Nanobody substitutions against a HicA family toxin

The target is a bacterial type II toxin-antitoxin system HicA family toxin.

Target sequence: MRIRNLIAQLEDAGFVLVRTRGDHRIYEYRDATDHHLIAEVTIAGHDPDNAPPYLIREVRDAIEAAGGTWED

Starting nanobody, numbered sequentially along the chain: QVQLVESGGGMVQPGGSLRLSCAASGFTGILYKMSWVRRAPGKGPEWVSYISYTGGYTDYADSVKGRFTISRDNAKNTLYLQMNSLKPEDTALYYCARLSRSDGEYEPDIWGQGTQVTVSS

In silico complex, binder last:
């Protein structure tokens, strides 16, 4: 799975890119009503790169914590 | 108001097992990334294990990999550490820690009081 596919799933789940720190992109999901942080994940790497397995698991976990659906 | 309380420590012989618990209170139903950290006598803190929001990803220090298992029950707001095949070098005060992102890195923001694990013949 490529980094671009992970990002597409994050965005589909309602995560928003809030900060880039060096080569790290930080995505957040916040409650629609009171805006408290529900989940966050940091993406290291470039869109055409293959995502390492730990990052795929972390992204899936964050999407599920936000109440979203993960597509294999 | 936010509290983490560890329990389940004790004295055990080498090769024994213990199961640590960490009870969380004061969270408003928000999931957090969590870790176990230990502090051996005369040493600084050593990271032991990590668990993601729902438990979909876990990780371990090399020194405990294959012997320790981190898990969580989010319905009970409880974190666990199953410790098998204990060795004298596992003797330490064990803390659970809630992780928050501070300026780009996940760091403990709340700690428990710790539970003592002593592995001795």
């Amino acid at each position: 799975m490529r980094i671009r596919n992970l990002i597409a799933q994050l965005e589909d789940a309602g995560f928003v890119l809030v900060r880039t720190r060096g080569d790290h992109r930080i995505y957040e999901y916040r409650d629609a009503t009171d805006h408290h942080l529900i989940a966050e994940v940091t993406i290291a790497g470039h869109d055409p790169d293959n995502a390492p397995p730990y990052l795929i698991r972390e992204v899936r976990d964050a999407i599920e914590a936000a109440g979203g659906t993960w597509e294999d | 108001q936010v509290q983490l309380v560890e329990s389940g420590g004790g004295m055990v012989q080498p090769g024994g097992s213990l199961r640590l618990s960490c009870a969380a209170s004061g969270f408003t139903g928000i999931l957090y990334k969590m870790s176990w950290v230990r502090r051996a006598p005369g040493k600084g803190p050593e990271w032991v294990s990590y668990i993601s929001y729902t438990g979909g990803y876990t990780d371990y220090a090399d020194s405990v990999k294959g012997r320790f298992t981190i898990s969580r029950d989010n319905a009970k707001n409880t974190l666990y550490l199953q410790m098998n095949s204990l060795k004298p070098e596992d003797t330490a005060l064990y803390y659970c820690a809630r992780l928050s992102r501070s300026d780009g890195e996940y760091e403990p923001d709340i700690w428990g009081q710790g539970t003592q694990v002593t592995v001795s013949s």

Every structure and change in binding described here is computed, not measured.

1. Should G56R/R101H be adopted, the target is predicted to be held far more weakly than by the starting design, which remains the incumbent. In the binder, Gly56 of CDR2 hydrogen-bonds through its backbone to target Asp61, while Arg101 of CDR3 rests against target Ile26 and forms a salt bridge with target Glu40. The candidate has no reliable modelled pose, and the effects of the substitutions cannot be separated.

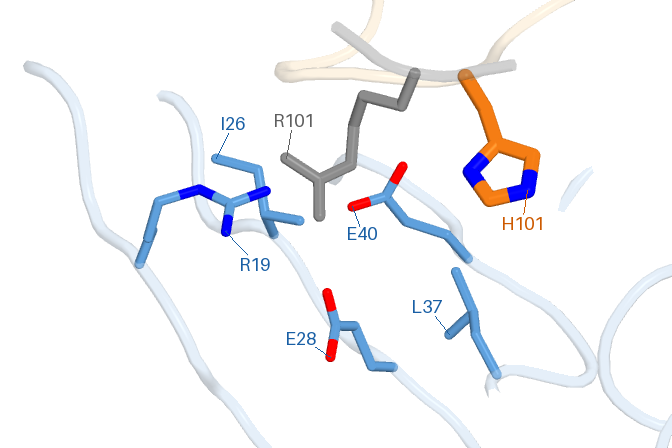
R101H near target Arg19, Ile26 and Glu40, with the old side chain gray, the new one orange and target residues blue. The close-ups each come from a single predicted structure, whose polar contacts are dashed; the discussion ignores those that don't recur across predictions.

2. For I30N, the predicted call is no real difference. Binder Ile30, in CDR1, leans on target His36, and asparagine hydrogen-bonds to the same loop residue. A polar contact appears to serve about as well as a nonpolar one, and the incumbent stays.

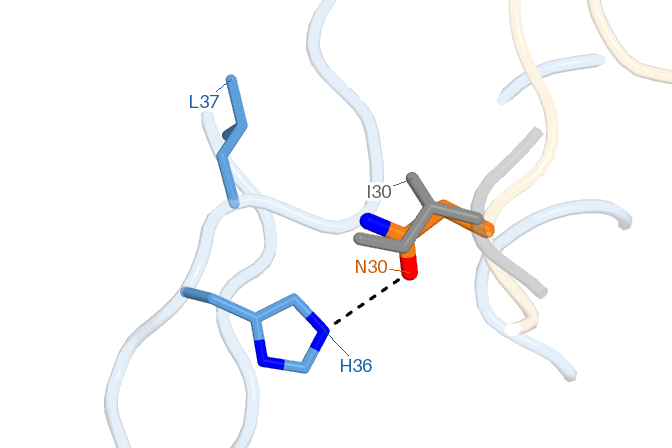
I30N beside target His36 and Leu37.

3. Candidate G55S/Y57K has a strongly unfavorable predicted effect on binding. In the incumbent's CDR2, the Gly55 backbone bonds to target Asp61, and the Tyr57 ring lies against the target's helical Tyr54, Arg57 and Glu58. The candidate cannot be placed with confidence; a disturbed turn or a lysine close to target Arg57 could be responsible.

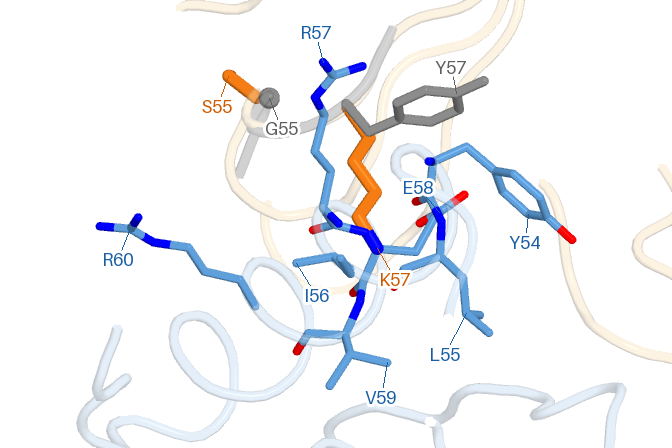
G55S/Y57K laid onto the earlier design's pose, near target Tyr54, Arg57 and Glu58.

4. With G104R, the target is expected to be held far more weakly. Binder Gly104, in CDR3, has no lasting contact with the target, and the candidate has no dependable pose, so contacts do not explain the loss. Repulsion from nearby target Arg21 is one possibility.

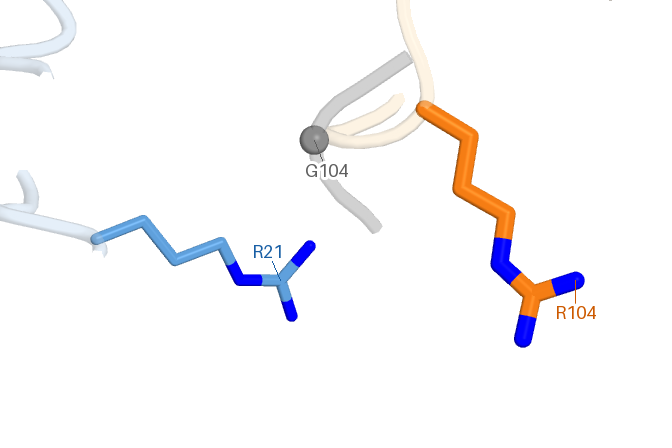
G104R laid onto the earlier design's pose, beside target Arg21.

5. For I30S/D103W, the computed call is much worse. The binder gives up the isoleucine that touches target His36 and the CDR3 aspartate that pairs with target Arg21. No trustworthy pose emerges. Since position 30 tolerates asparagine, suspicion falls on trading a salt bridge for a bulky ring, but neither substitution is tested alone.

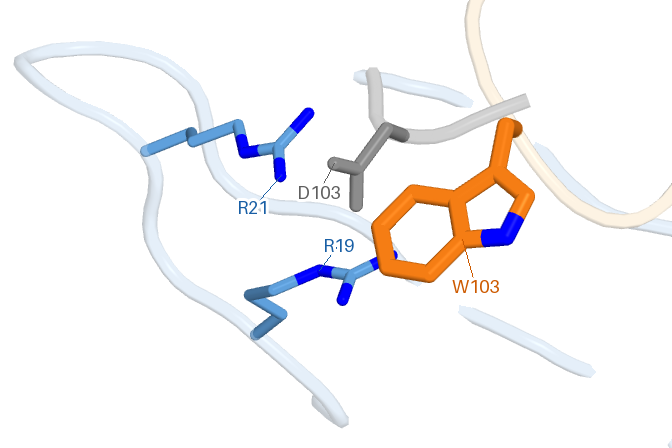
D103W laid onto the earlier design's pose, near target Arg19 and Arg21.

6. The predicted effect of G56Y is strongly unfavorable for binding. This time binder Gly56 changes alone, and the complex is again unresolved. Glycine fits tight spaces and permits unusual backbone angles, either of which may be needed to present this backbone to target Asp61.

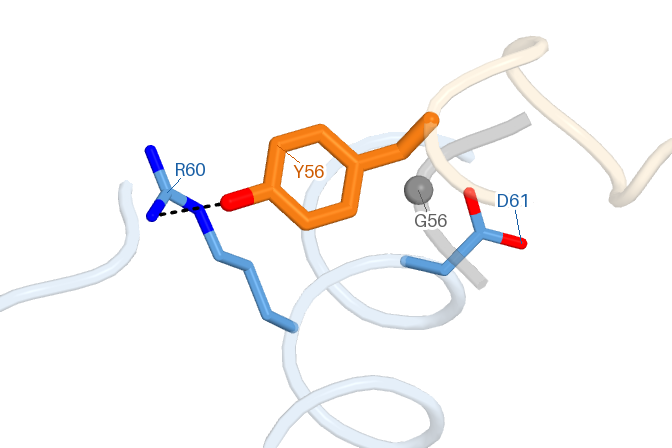
G56Y beside target Arg60 and Asp61.

7. Should Y57N be adopted, the target is predicted to be held more tightly. The binder's tyrosine only packs against target Tyr54, Arg57 and Glu58. Asparagine keeps that packing and adds hydrogen bonds to Arg57, Glu58 and the backbone of Tyr54. An amide both donates and accepts hydrogen bonds, which plausibly suits this charged helix. The candidate becomes the incumbent.

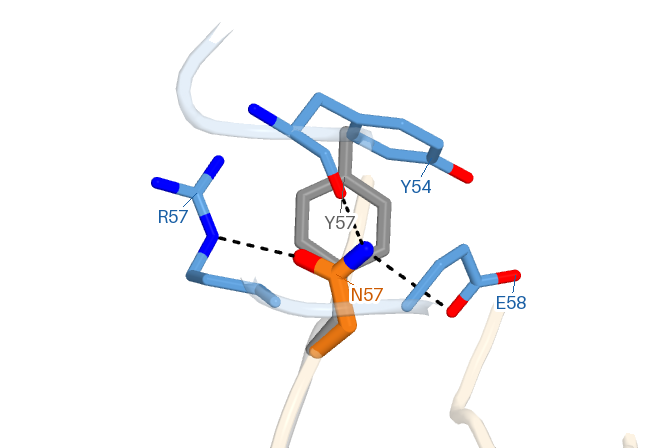
Y57N against target Tyr54, Arg57 and Glu58.

8. For L31H/G56V, the predicted call is much worse. Binder Leu31, in CDR1, touches target Ala65, whereas histidine meets target Ile38. Binder Val56 presses against target Arg57 and Asp61 but lacks glycine's backbone bond to Asp61, and neighbouring Gly55 loses its bond too. Binder Tyr50 and Thr54 also lose packing against target Glu58 and Ala65, respectively. This suggests a displaced CDR2 turn, though either substitution may contribute.

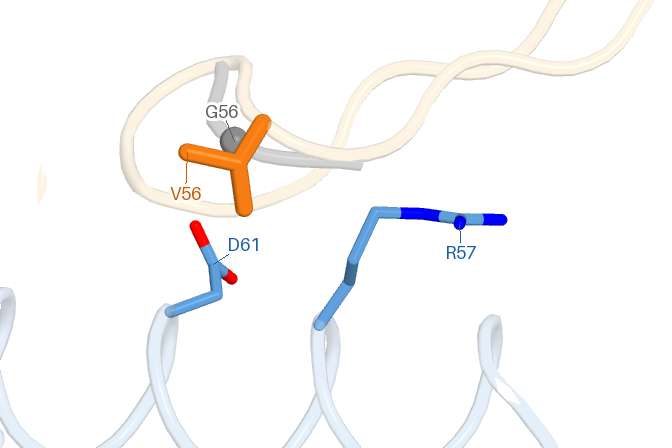
G56V against target Arg57 and Asp61.

9. Candidate R101D is computed to be roughly neutral for binding. In the incumbent, Arg101 touches target Ile26, pairs with Glu40 and hydrogen-bonds to Thr42. Aspartate pairs with target Arg19 instead, while sitting against the like-charged Glu40, and binder Lys33 gains a bond to the Glu40 backbone. These target strands offer both charges, so gains and losses may cancel. Arg101 is retained.

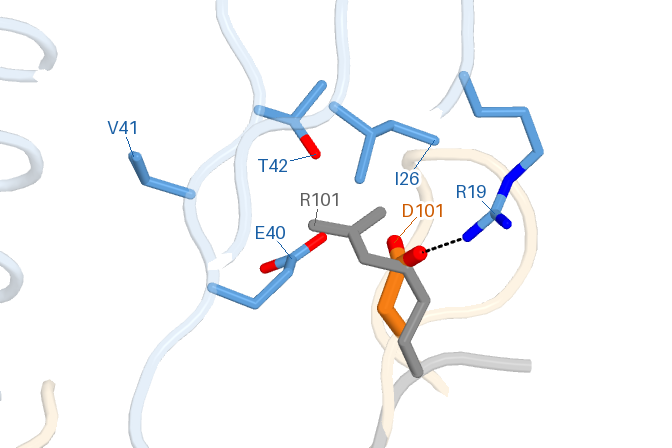
R101D among target Arg19, Ile26, Glu40 and Thr42.

10. With G55N, the target is expected to be held far more weakly. The backbone of binder Gly55 bonds to target Asp61, and with asparagine no convincing pose is found. Even a residue that often replaces glycine in turns seems not to fit here.

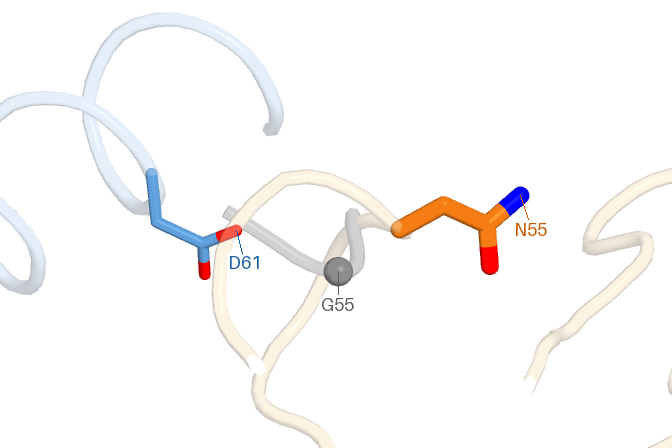
G55N beside target Asp61.

11. For T54L, the predicted call is better. Binder Thr54, in CDR2, bonds to target Asp61 through both hydroxyl and backbone. Leucine keeps the backbone bond and the packing against target Asp61, Glu64 and Ala65, and its larger nonpolar surface may cover that helix well enough to outweigh the lost hydroxyl. Elsewhere, binder Lys33 gains a bond to the target's Glu40 backbone, and binder Asn57 stops packing against target Glu58. This candidate is the new incumbent.

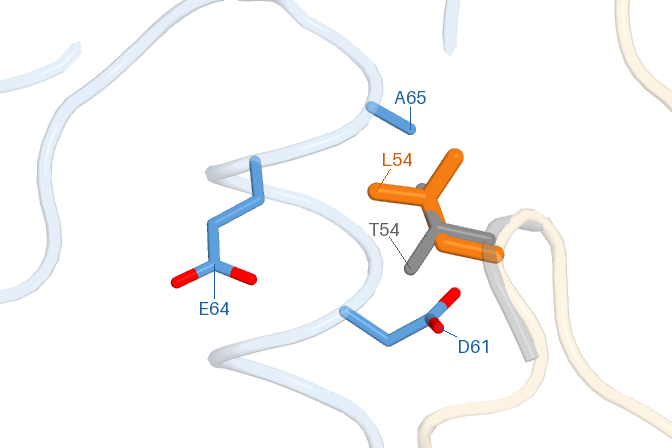
T54L against target Asp61, Glu64 and Ala65.

12. The computed effect of K33Q is strongly unfavorable for binding. Binder Lys33, in CDR1, forms a salt bridge with target Glu58 and bonds to the backbone of target Glu40. Glutamine is shorter and uncharged, and the candidate cannot be reliably placed, suggesting that charge or reach matters here.

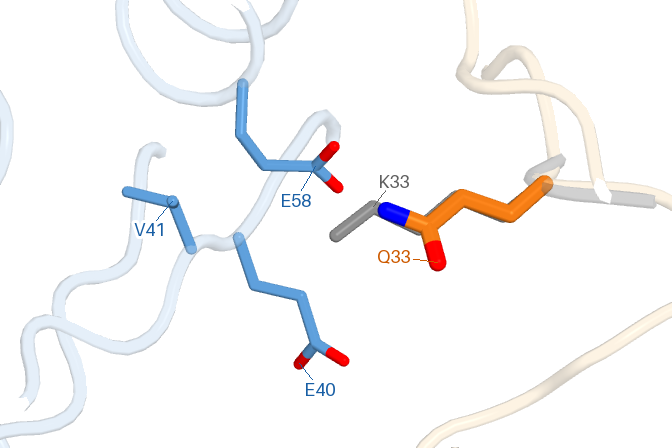
K33Q laid onto the earlier design's pose, near target Glu40, Val41 and Glu58.

13. Should Y53F be adopted, the target is predicted to be held far more weakly. Binder Tyr53, in CDR2, sets its ring among target Ala39, Ala62 and Ala65, with its hydroxyl bonded to the target's Glu40 backbone. Phenylalanine removes only the hydroxyl, yet leaves no dependable pose. That hydrogen bond probably anchors the ring.

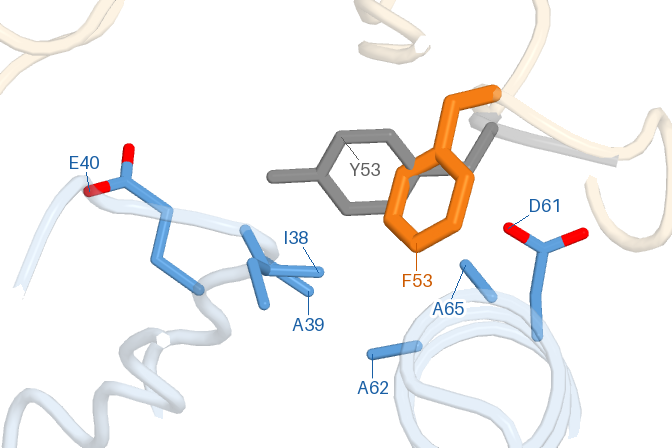
Y53F laid onto the earlier design's pose, among target Ala39, Glu40, Ala62 and Ala65.

14. For N57Y/G104E, the predicted call is about the same. Binder position 57 trades asparagine's hydrogen bonds for ring packing against target Tyr54, Arg57 and Glu58. Binder Glu104 forms a salt bridge with target Arg21, where glycine has no stable contact. The effects may offset each other or both be small, and the incumbent stands.

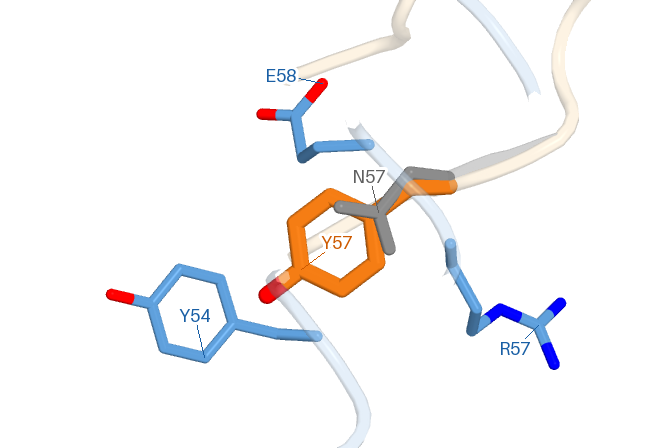
N57Y against target Tyr54, Arg57 and Glu58.

15. Candidate G55R has a strongly unfavorable predicted effect on binding. Arginine might seem a natural partner for target Asp61, but no credible pose results. As with serine and asparagine, the likely difficulty is adding any side chain where the binder's Gly55 backbone meets that aspartate.

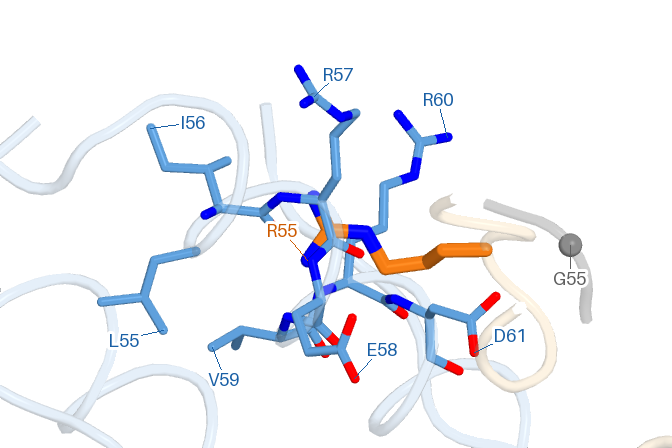
G55R laid onto the earlier design's pose, near target Arg57, Arg60 and Asp61.

16. With Y53K, the target is expected to be held far more weakly. Binder Tyr53 covers a patch of target alanines and bonds to the backbone of target Glu40. The candidate's pose is uncertain, but a flexible, charged lysine is presumably a poor replacement for a rigid ring tipped with a hydroxyl.

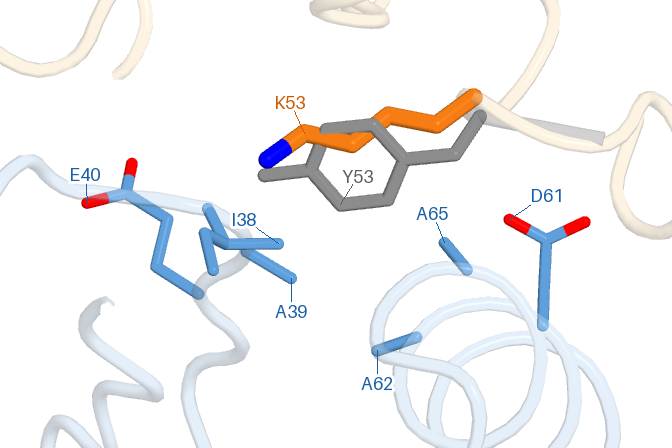
Y53K laid onto the earlier design's pose, among target Ala39, Glu40, Ala62 and Ala65.

17. For K33E, the computed call is much worse. The binder's positive partner for target Glu58 becomes negative, and no reliable complex is modelled. Repulsion may contribute, although the glutamine result suggests that losing the lysine is damaging enough.

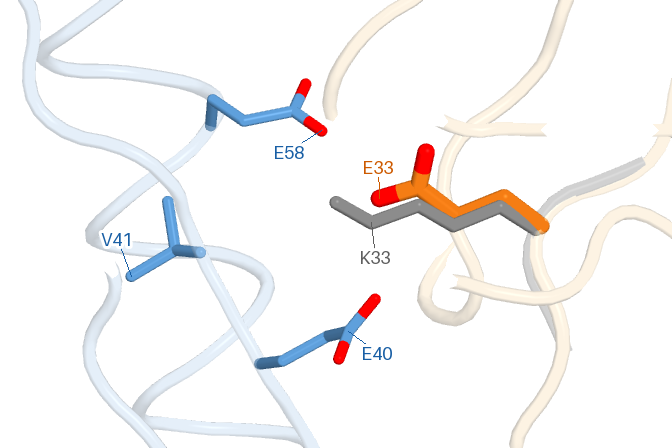
K33E laid onto the earlier design's pose, near target Glu40 and Glu58.

18. The predicted effect of S52L is strongly unfavorable for binding. Binder Ser52, in CDR2, sits against target Asp61 and hydrogen-bonds to it. Leucine has no hydroxyl and may also crowd the turn; without a secure pose, these explanations cannot be told apart.

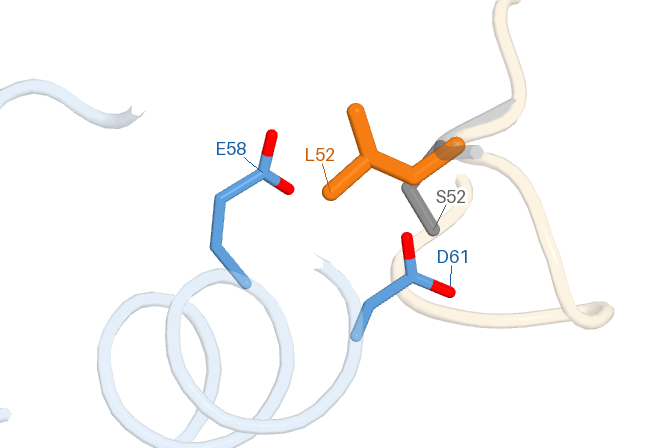
S52L laid onto the earlier design's pose, near target Glu58 and Asp61.

19. Should I30L/N57Y be adopted, the target is predicted to be held more tightly. In the incumbent, Ile30 has no persistent target contact, and leucine only grazes target His36 and Leu37. Binder Tyr57 again replaces hydrogen bonds with ring packing against target Tyr54, Arg57 and Glu58. These contacts do not readily explain the gain, and neither substitution can take sole credit. Both are carried forward.

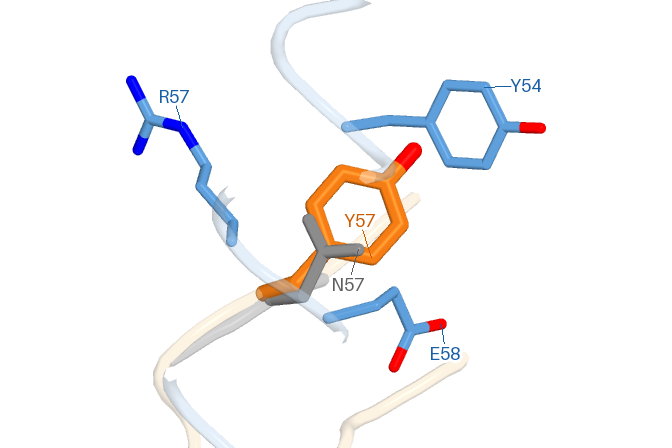
N57Y beside target Tyr54, Arg57 and Glu58.

Candidate 19 is the best design overall, with far better predicted binding than the start and a confidently modelled interface. Because position 57 has returned to tyrosine, it differs from the start only by I30L/T54L.

Final sequence: QVQLVESGGGMVQPGGSLRLSCAASGFTGLLYKMSWVRRAPGKGPEWVSYISYLGGYTDYADSVKGRFTISRDNAKNTLYLQMNSLKPEDTALYYCARLSRSDGEYEPDIWGQGTQVTVSS

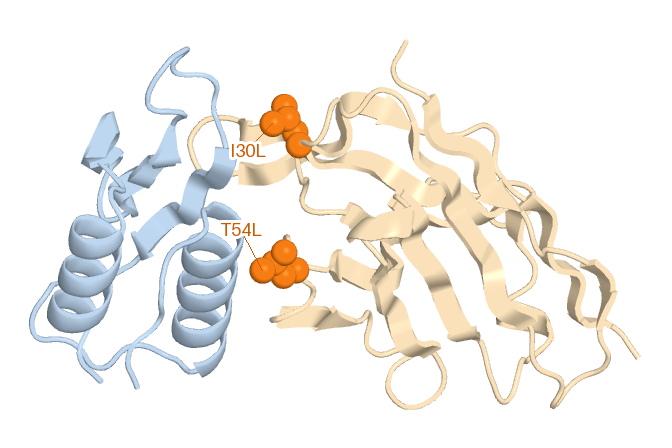
The whole final complex, with the target pale blue, the binder pale orange and the side chains that differ from the start as orange spheres.

The predictions favor a binder whose CDR2 turn closes around target Asp61, using a small hydroxyl side chain at Ser52 and the backbone of positions 53 to 56. They favor glycine at 55 and 56, and leucine over threonine at 54, against the target helix. Binder Tyr53 appears to need its hydroxyl for the target's Glu40 backbone while its ring covers the alanines. Target Glu58 is best met by binder Lys33, supported by Tyr50, which is never varied.

Other binder positions allow more choice. Position 57 accommodates tyrosine or asparagine, 101 arginine or aspartate, and 30 isoleucine, asparagine or leucine. In the final model, binder Asp103 pairs with target Arg19 and Arg21, and binder Tyr106 bonds to target Glu40. The predictions argue against placing arginine at binder position 104 near that basic patch and, above all, against adding side chains at 55 or 56, putting bulk at 52, or replacing Lys33 or Tyr53.